# Mutating a helical minibinder against Mnd1

The starting design is a 63-residue minibinder that lays two helices across the strands and adjoining loops of its target, an Mnd1 HTH domain-containing protein from Opisthokonta.

Target sequence: MSKSKKGLSHDEKRKRLLEYFHETGDFFQLKELEKIGPKKGVVAQSVKEVIQSLVDDGLVTTDKIGTSNYYWSFPSNTANTKRIKFEELQNQVQSKRDKKEELQKAIEEARHGRESSVKKKNKKSAK

Starting design: PSPEERARREEAANRRIRSDWREIRDRHEARWEAKGGPPTEEEEREHVEELKRAFKAAKELAQ

Computed backbone of the complex, before any changes:
């Protein structure tokens, strides 16, 4: 088994490129990142995949302008920002669950109110 | 500023960057479309410089 197959892990590649964004405080095109990657131990062919994984996780922000994609990341885009976003999403899910339960109770109360009214009417008619 | 306040300011800067860059992109693409051809290297450089200026301004707001 040759050692050439054992380079940096995907996580280590992500870490090195993410650190570069935070060190420079700048934005880059993909082709610029492909020149930077090898200086950080990330082969140029791997850079697009690694950057995309950072984008997918919300650690790197991207925008497409013309035919080119541009990438940047602020230091707060790290675990702290991801944790804040995750907590916000969890709160939204809980709020929607609470709203659903509230609506279900209101529907059930409306059905009970209607049933009680119908029962009173039927008793009157039978009399 | 606290770490939480810094994160909020940086999130606001990100929103500002996306908004400003969309406006810059729209202006430059309209200009290129009007001339009927792809941008020259100089036009691309001017576009990038405008993006850099807006990016820097948004970062300063995040201080």
């Amino acid at each position: 088994m040759s050692k050439s197959k054992k380079g940096l892990s995907h996580d280590e590649k992500r870490k090195r490129l993410l650190e570069y964004f935070h060190e420079t405080g700048d934005f880059f095109q993909l082709k610029e990142l492909e020149k930077i990657g090898p200086k950080k131990g990330v082969v140029a062919q791997s850079v697009k995949e690694v950057i995309q994984s950072l984008v997918d996780d919300g650690l790197v922000t991207t925008d497409k302008i013309g035919t080119s994609n541009y990438y940047w990341s602020f230091p707060s885009n790290t675990a702290n920002t991801k944790r804040i976003k995750f907590e916000e999403l969890q709160n939204q899910v809980q709020s929607k669950r609470d709203k659903k339960e509230e609506l279900q109770k209101a529907i059930e109360e409306a059905r009970h109110g209607r049933e009680s009214s119908v029962k009173k009417k039927n008793k009157k008619s039978a009399k | 500023p606290s770490p939480e306040e810094r994160a909020r300011r940086e999130e606001a800067a990100n929103r500002r960057i996306r908004s400003d860059w969309r406006e810059i992109r729209d202006r430059h693409e309209a200009r290129w479309e009007a001339k009927g051809g792809p941008p020259t290297e100089e036009e691309e450089r001017e576009h990038v410089e405008e993006l850099k200026r807006a990016f820097k301004a948004a970062k300063e707001l995040a201080q």

Binder helix 1 sets A13, I17 and W21 against a largely aromatic patch formed by target F27, I65, Y70, W72 and F74. Helix 2 meets the same patch through residues including L51 and F55. Binder E10, N14 and K59 add hydrogen bonds.

All structures and outcomes here are predictions, presumably reasonable ones, and none is a measurement. Each trial mutates the template, meaning the best design so far.

## Trial 1: N to S at position 14, K to S at position 52

Binder N14 hydrogen-bonds to target W72 and touches F74, while binder K52 rests on target F27. The double mutant ranks better and becomes the template. S14 keeps the hydrogen bond and now lies against W72, and S52 still meets F27. Smaller side chains may fit more easily, but neither mutation can be credited alone.

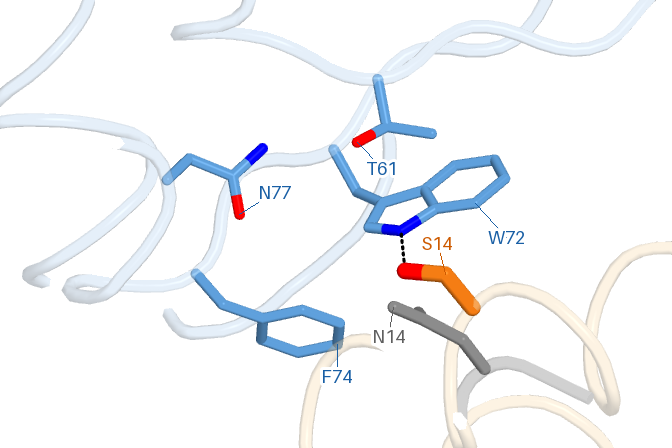
N to S at position 14 near target W72 and F74, with the old side chain gray, the new one orange and target residues blue. These views use one predicted model apiece and draw its polar contacts as dashes; some don't hold up in repeat predictions, and the text doesn't count them.

## Trial 2: P to D at position 38

Binder P38 sits in the loop between the helices and makes no lasting target contact. The ranking is essentially unchanged, so the template stays. Aspartate also remains clear of the target, which probably explains the indifference.

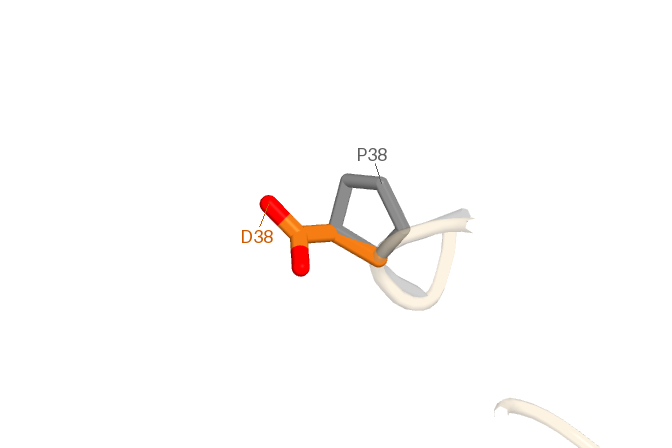
P to D at position 38, with no target residue near enough to draw.

## Trial 3: V to H at position 48

On binder helix 2, V48 only grazes target F27. Predicted affinity is higher with histidine, which joins the template. H48 makes fuller contact with F27, plausibly because its ring reaches farther than valine and suits an aromatic neighbor.

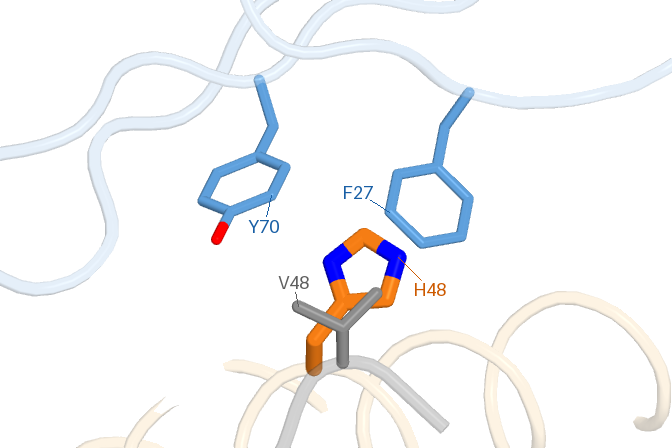
V to H at position 48, beside target F27 and Y70.

## Trial 4: K to R at position 56

Binder K56, also on helix 2, does not consistently touch the target. This variant ranks about level with the template and is not kept. Arginine preserves the charge and finds no partner either.

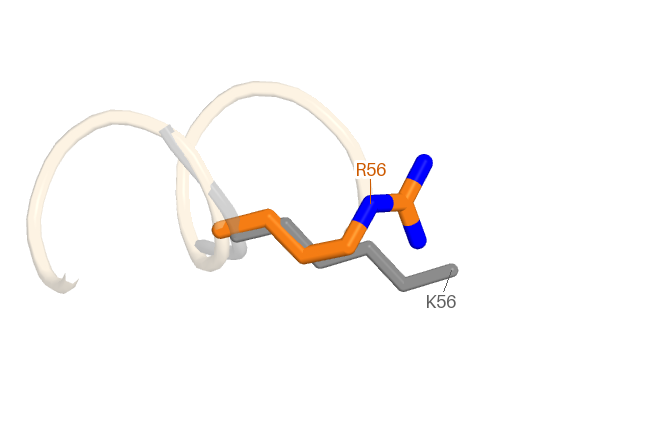
K to R at position 56, with no target residue in close range.

## Trial 5: R to Y at position 25

R25, on binder helix 1, leans on target I65. The mutant ranks far better and is the new template. Y25 covers both I65 and G66 of the target, and a flat ring may fit well over glycine, which has no side chain. Binder R18 leaves target W72 and, along with binder R22, forms salt bridges to target D63, while binder L51 loses target I65. Part of the gain may come from this rearrangement.

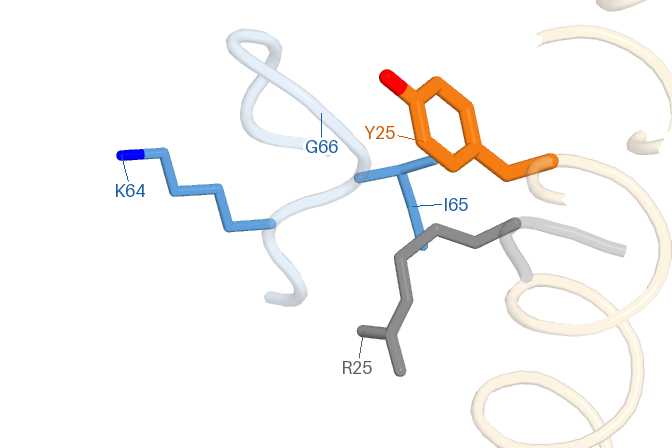
R to Y at position 25, beside target K64, I65 and G66.

## Trial 6: H to Q at position 48, L to M at position 51

Binder H48 contacts target F27, and binder L51 contacts target Y70. Predicted affinity is far lower, and both mutations are dropped. The binder shifts, leaving the new residues just brushing target F74. These flexible side chains may locate helix 2 less well, though either could be responsible.

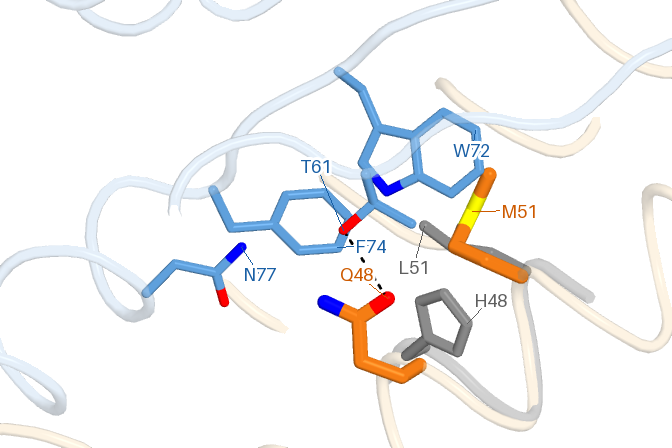
H to Q at position 48 and L to M at position 51, with target W72 and F74.

## Trial 7: E to W at position 4, S to V at position 14

Binder E4 skims target R83 and I84, while S14 holds its hydrogen bond to target W72. The pair ranks far worse and is discarded. The binder docks differently, with W4 free of the target and V14 against target I65 and Y70. Valine has no hydroxyl to make the bond, a possible cause that this pair cannot isolate.

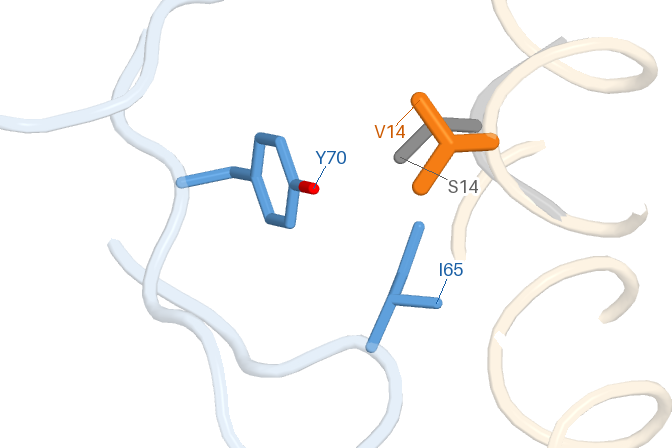
S to V at position 14, with target I65 and Y70.

## Trial 8: S to M at position 14

Binder S14, bonded to target W72, now changes alone. Predicted affinity falls sharply, so serine stays. M14 turns to target T61, and although binder E10 gains contact with target S76, binder R22 loses its salt bridge. A greasy side chain apparently cannot replace the hydrogen bond.

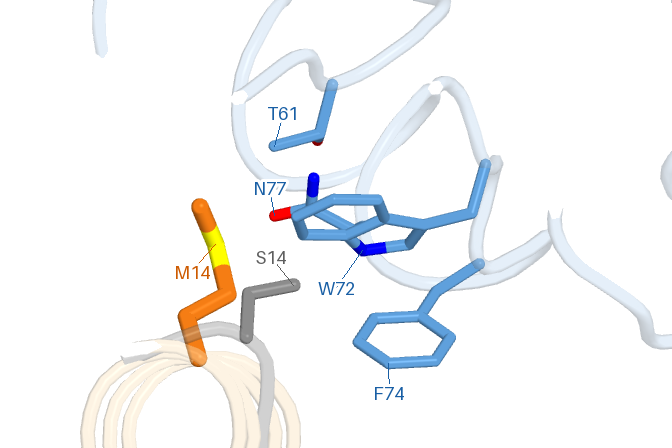
S to M at position 14, near target T61, W72 and F74.

## Trial 9: S to R at position 14

Arginine replaces the binder's small hydroxyl group at target W72. The design ranks far below the template and is set aside. In a different binding mode, R14 forms a salt bridge with target E32 and touches Y70. Arginine is polar but probably too long for the original site.

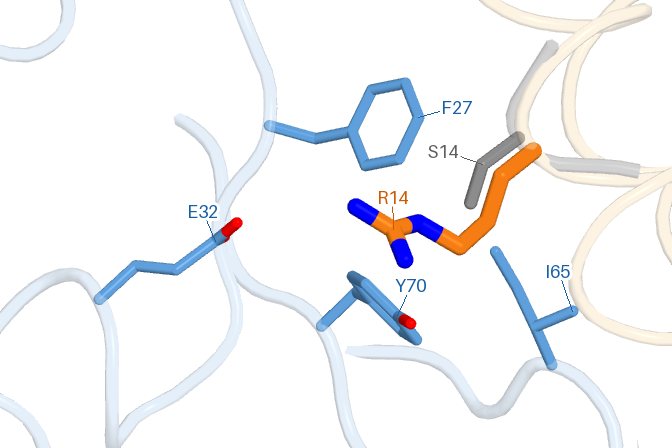
S to R at position 14, with target E32 and Y70.

## Trial 10: Y to H at position 25, K to Y at position 59

Binder Y25 covers target I65 and G66. Binder K59 touches target F74 and hydrogen-bonds to the backbone of target G25. Predicted affinity hardly moves, and the template stands. H25 retains the tyrosine's contacts, Y59 lies against target G25 and F74 without the bond, and binder A62 reaches F74. Both changes may be tolerated, or their effects may cancel.

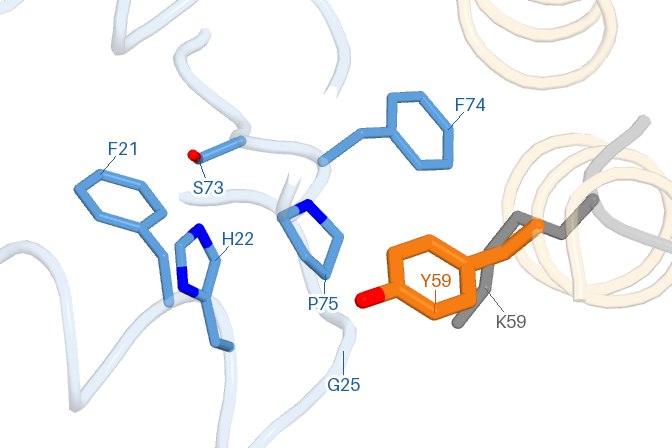
K to Y at position 59, near target G25, F74 and P75.

## Trial 11: P to Q at position 3, F to L at position 55

Binder P3 lies away from the target, whereas F55 nestles among target D26, F27, W72 and F74. This combination ranks far worse and is not adopted. The binder reorients, Q3 stays out of contact, and L55 retains only W72. Losing the ring is the likelier cause, though it is not separated here.

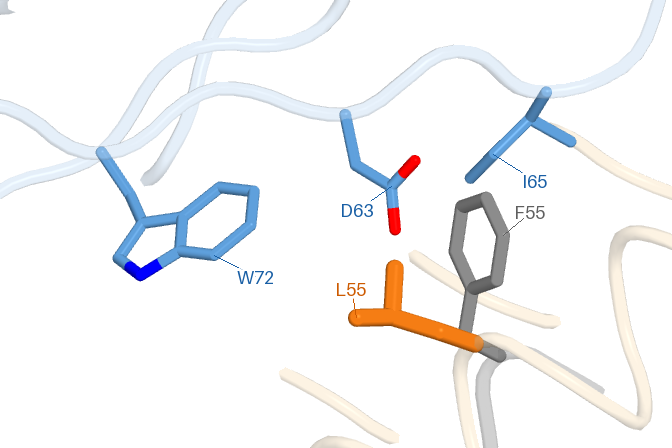
F to L at position 55, with target D63, I65 and W72.

## Trial 12: F to H at position 55

Histidine takes the place of binder F55 amid target F27, W72 and F74. Predicted affinity is much lower, and phenylalanine remains. No reliable binding arrangement emerges, so new contacts cannot be read. A smaller, polar ring may suit these hydrophobic surroundings poorly.

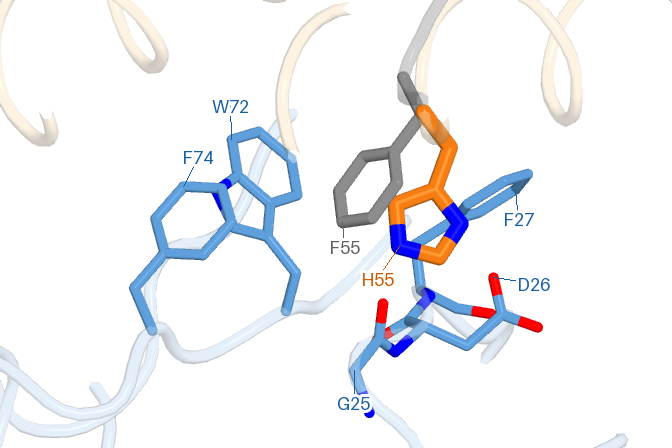
F to H at position 55, overlaid on the template's pose beside target F27, W72 and F74.

## Trial 13: S to P at position 14

Proline replaces binder S14, the helix 1 partner of target W72. It ranks far worse and is dropped. The binder slides, P14 only grazes target T61 and W72, and binder R18 loses its salt bridge. Proline cannot supply serine's hydrogen bond and may also distort the helix.

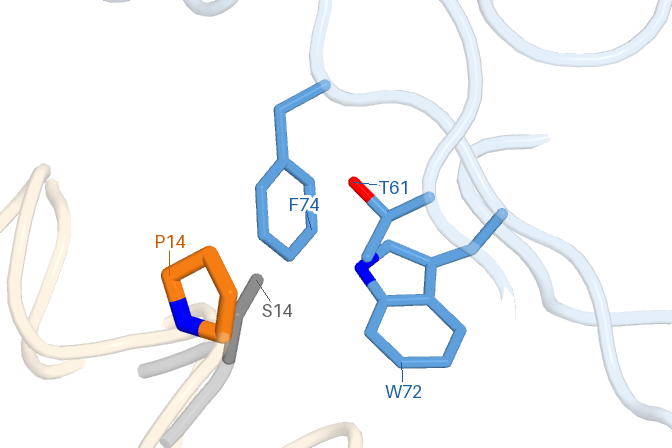
S to P at position 14, near target T61, W72 and F74.

## Trial 14: E to K at position 11, I to L at position 17

Binder E11 lightly touches target K85, and binder I17 sits against target W72 and F74. Predicted affinity drops steeply, so neither mutation is kept. The binder settles differently, with K11 out of contact and L17 on target F27. Leucine's different branching or repulsion between K11 and target K85 could be the cause.

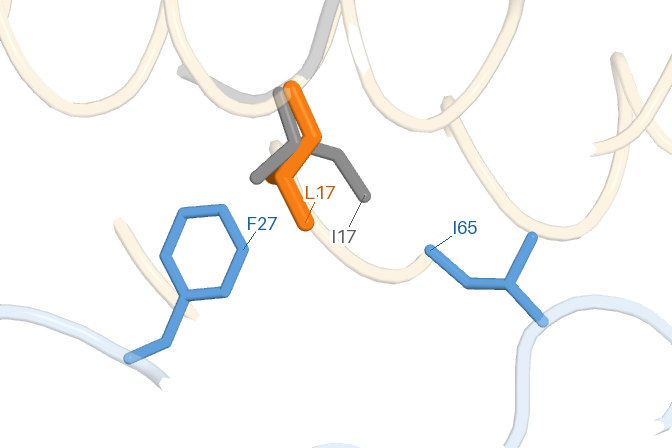
I to L at position 17, with target F27 and I65.

## Trial 15: S to Y at position 52, F to L at position 55

Binder S52 meets target F27, which F55 also touches along with D26, W72 and F74. The variant ranks far worse, leaving the template in place. In a new orientation, Y52 brushes target T61 and W72, while L55 contacts target I65 and W72. This echoes trial 11, although tyrosine's bulk may contribute.

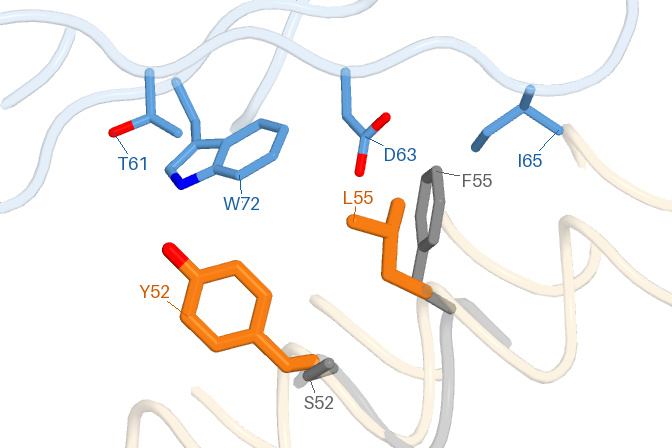
S to Y at position 52 and F to L at position 55, with target T61, I65 and W72.

## Trial 16: Y to P at position 25, H to M at position 48

Binder Y25 rests on target I65 and G66, and binder H48 on target F27. Predicted affinity is far lower, and the pair is discarded. The modelled placement is too uncertain for contacts to explain the loss. Removing the rings or bending helix 1 with proline might be responsible.

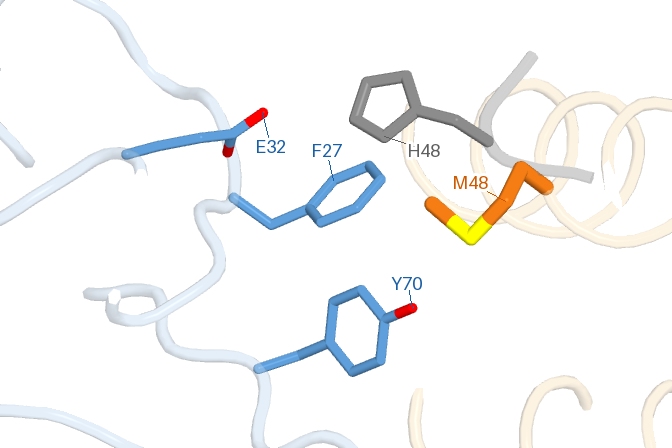
H to M at position 48, near target F27, E32 and Y70.

## Trial 17: F to M at position 55

Methionine replaces the binder ring that spans target D26, F27, W72 and F74. It ranks much worse and is not carried forward. The binder shifts, and M55 holds F27 and W72 but loses D26 and F74. Hydrophobicity alone seems insufficient without phenylalanine's broad, flat shape.

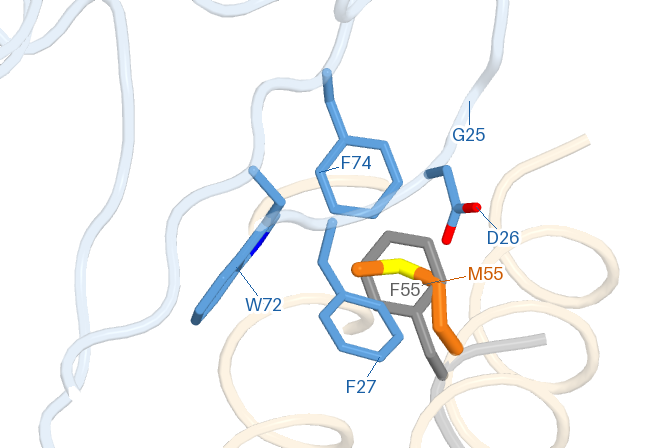
F to M at position 55, among target D26, F27, W72 and F74.

## Trial 18: Y to E at position 25

Glutamate replaces binder Y25 over target I65 and G66. Predicted affinity is lower, so tyrosine stays. E25 still touches I65 and hydrogen-bonds to the G66 backbone, but binder R18 loses its salt bridge to target D63. The new bond evidently does not make up for the missing ring and bridge.

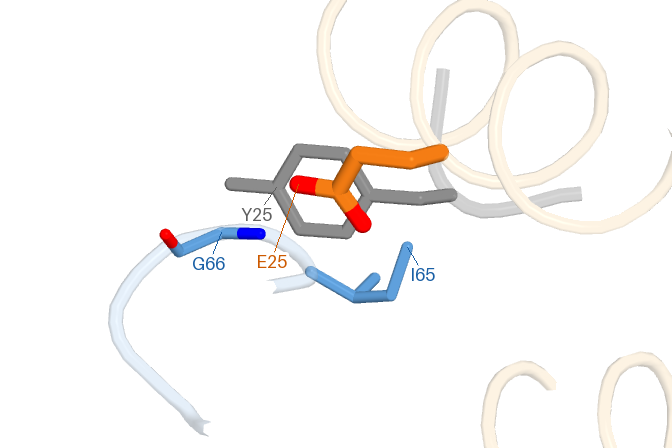
Y to E at position 25, beside target I65 and G66.

## Trial 19: W to E at position 21, K to N at position 59

Binder W21 spans target F27, I65, Y70 and W72, while binder K59 touches target F74 and bonds to the target G25 backbone. The mutant ranks far worse and is dropped. E21 keeps I65 but brings its negative charge close to target D63, and N59 keeps only F74. Despite some contacts gained elsewhere, binder R22 loses its salt bridge and S52 leaves target F27. Replacing tryptophan with an acid is the probable, though unisolated, cause.

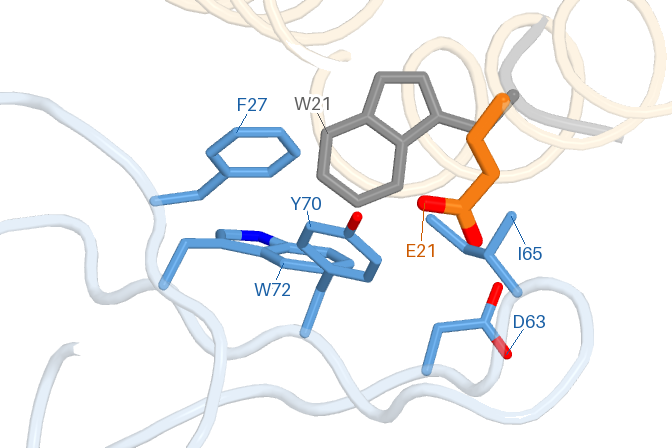
W to E at position 21, among target F27, D63, I65, Y70 and W72.

## The final design

The best design is the template from trial 5, carrying S14, Y25, H48 and S52. It ranks far better than the start, and its interface is predicted with confidence.

Final sequence: PSPEERARREEAASRRIRSDWREIYDRHEARWEAKGGPPTEEEEREHHEELSRAFKAAKELAQ

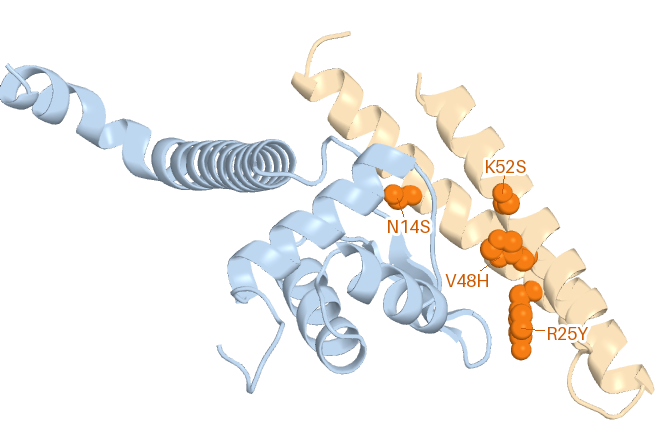
The final complex, with the target pale blue, the binder pale orange and the mutated side chains as orange spheres.

## What this target wants from a binder

The predictions favor hydrophobic cover for target F27, Y70, W72 and F74, supplied by binder I17, W21, L51 and F55. The evidence is clearest for phenylalanine at position 55, since the other three change only in pairs. Position 14 favors a small polar side chain that hydrogen-bonds to target W72.

Around this core, the predictions favor rings at position 25, over target I65 and G66, and at position 48, against target F27. Binder R18 and R22 pair with target D63, while E10 bonds to target S76 and K59 to the target G25 backbone. The changes tried at positions 38 and 56 matter little.

They disfavor long or nonpolar side chains at position 14, smaller or more flexible replacements at 55, an acid at 25 and probably at 21, and proline in the binding face of helix 1.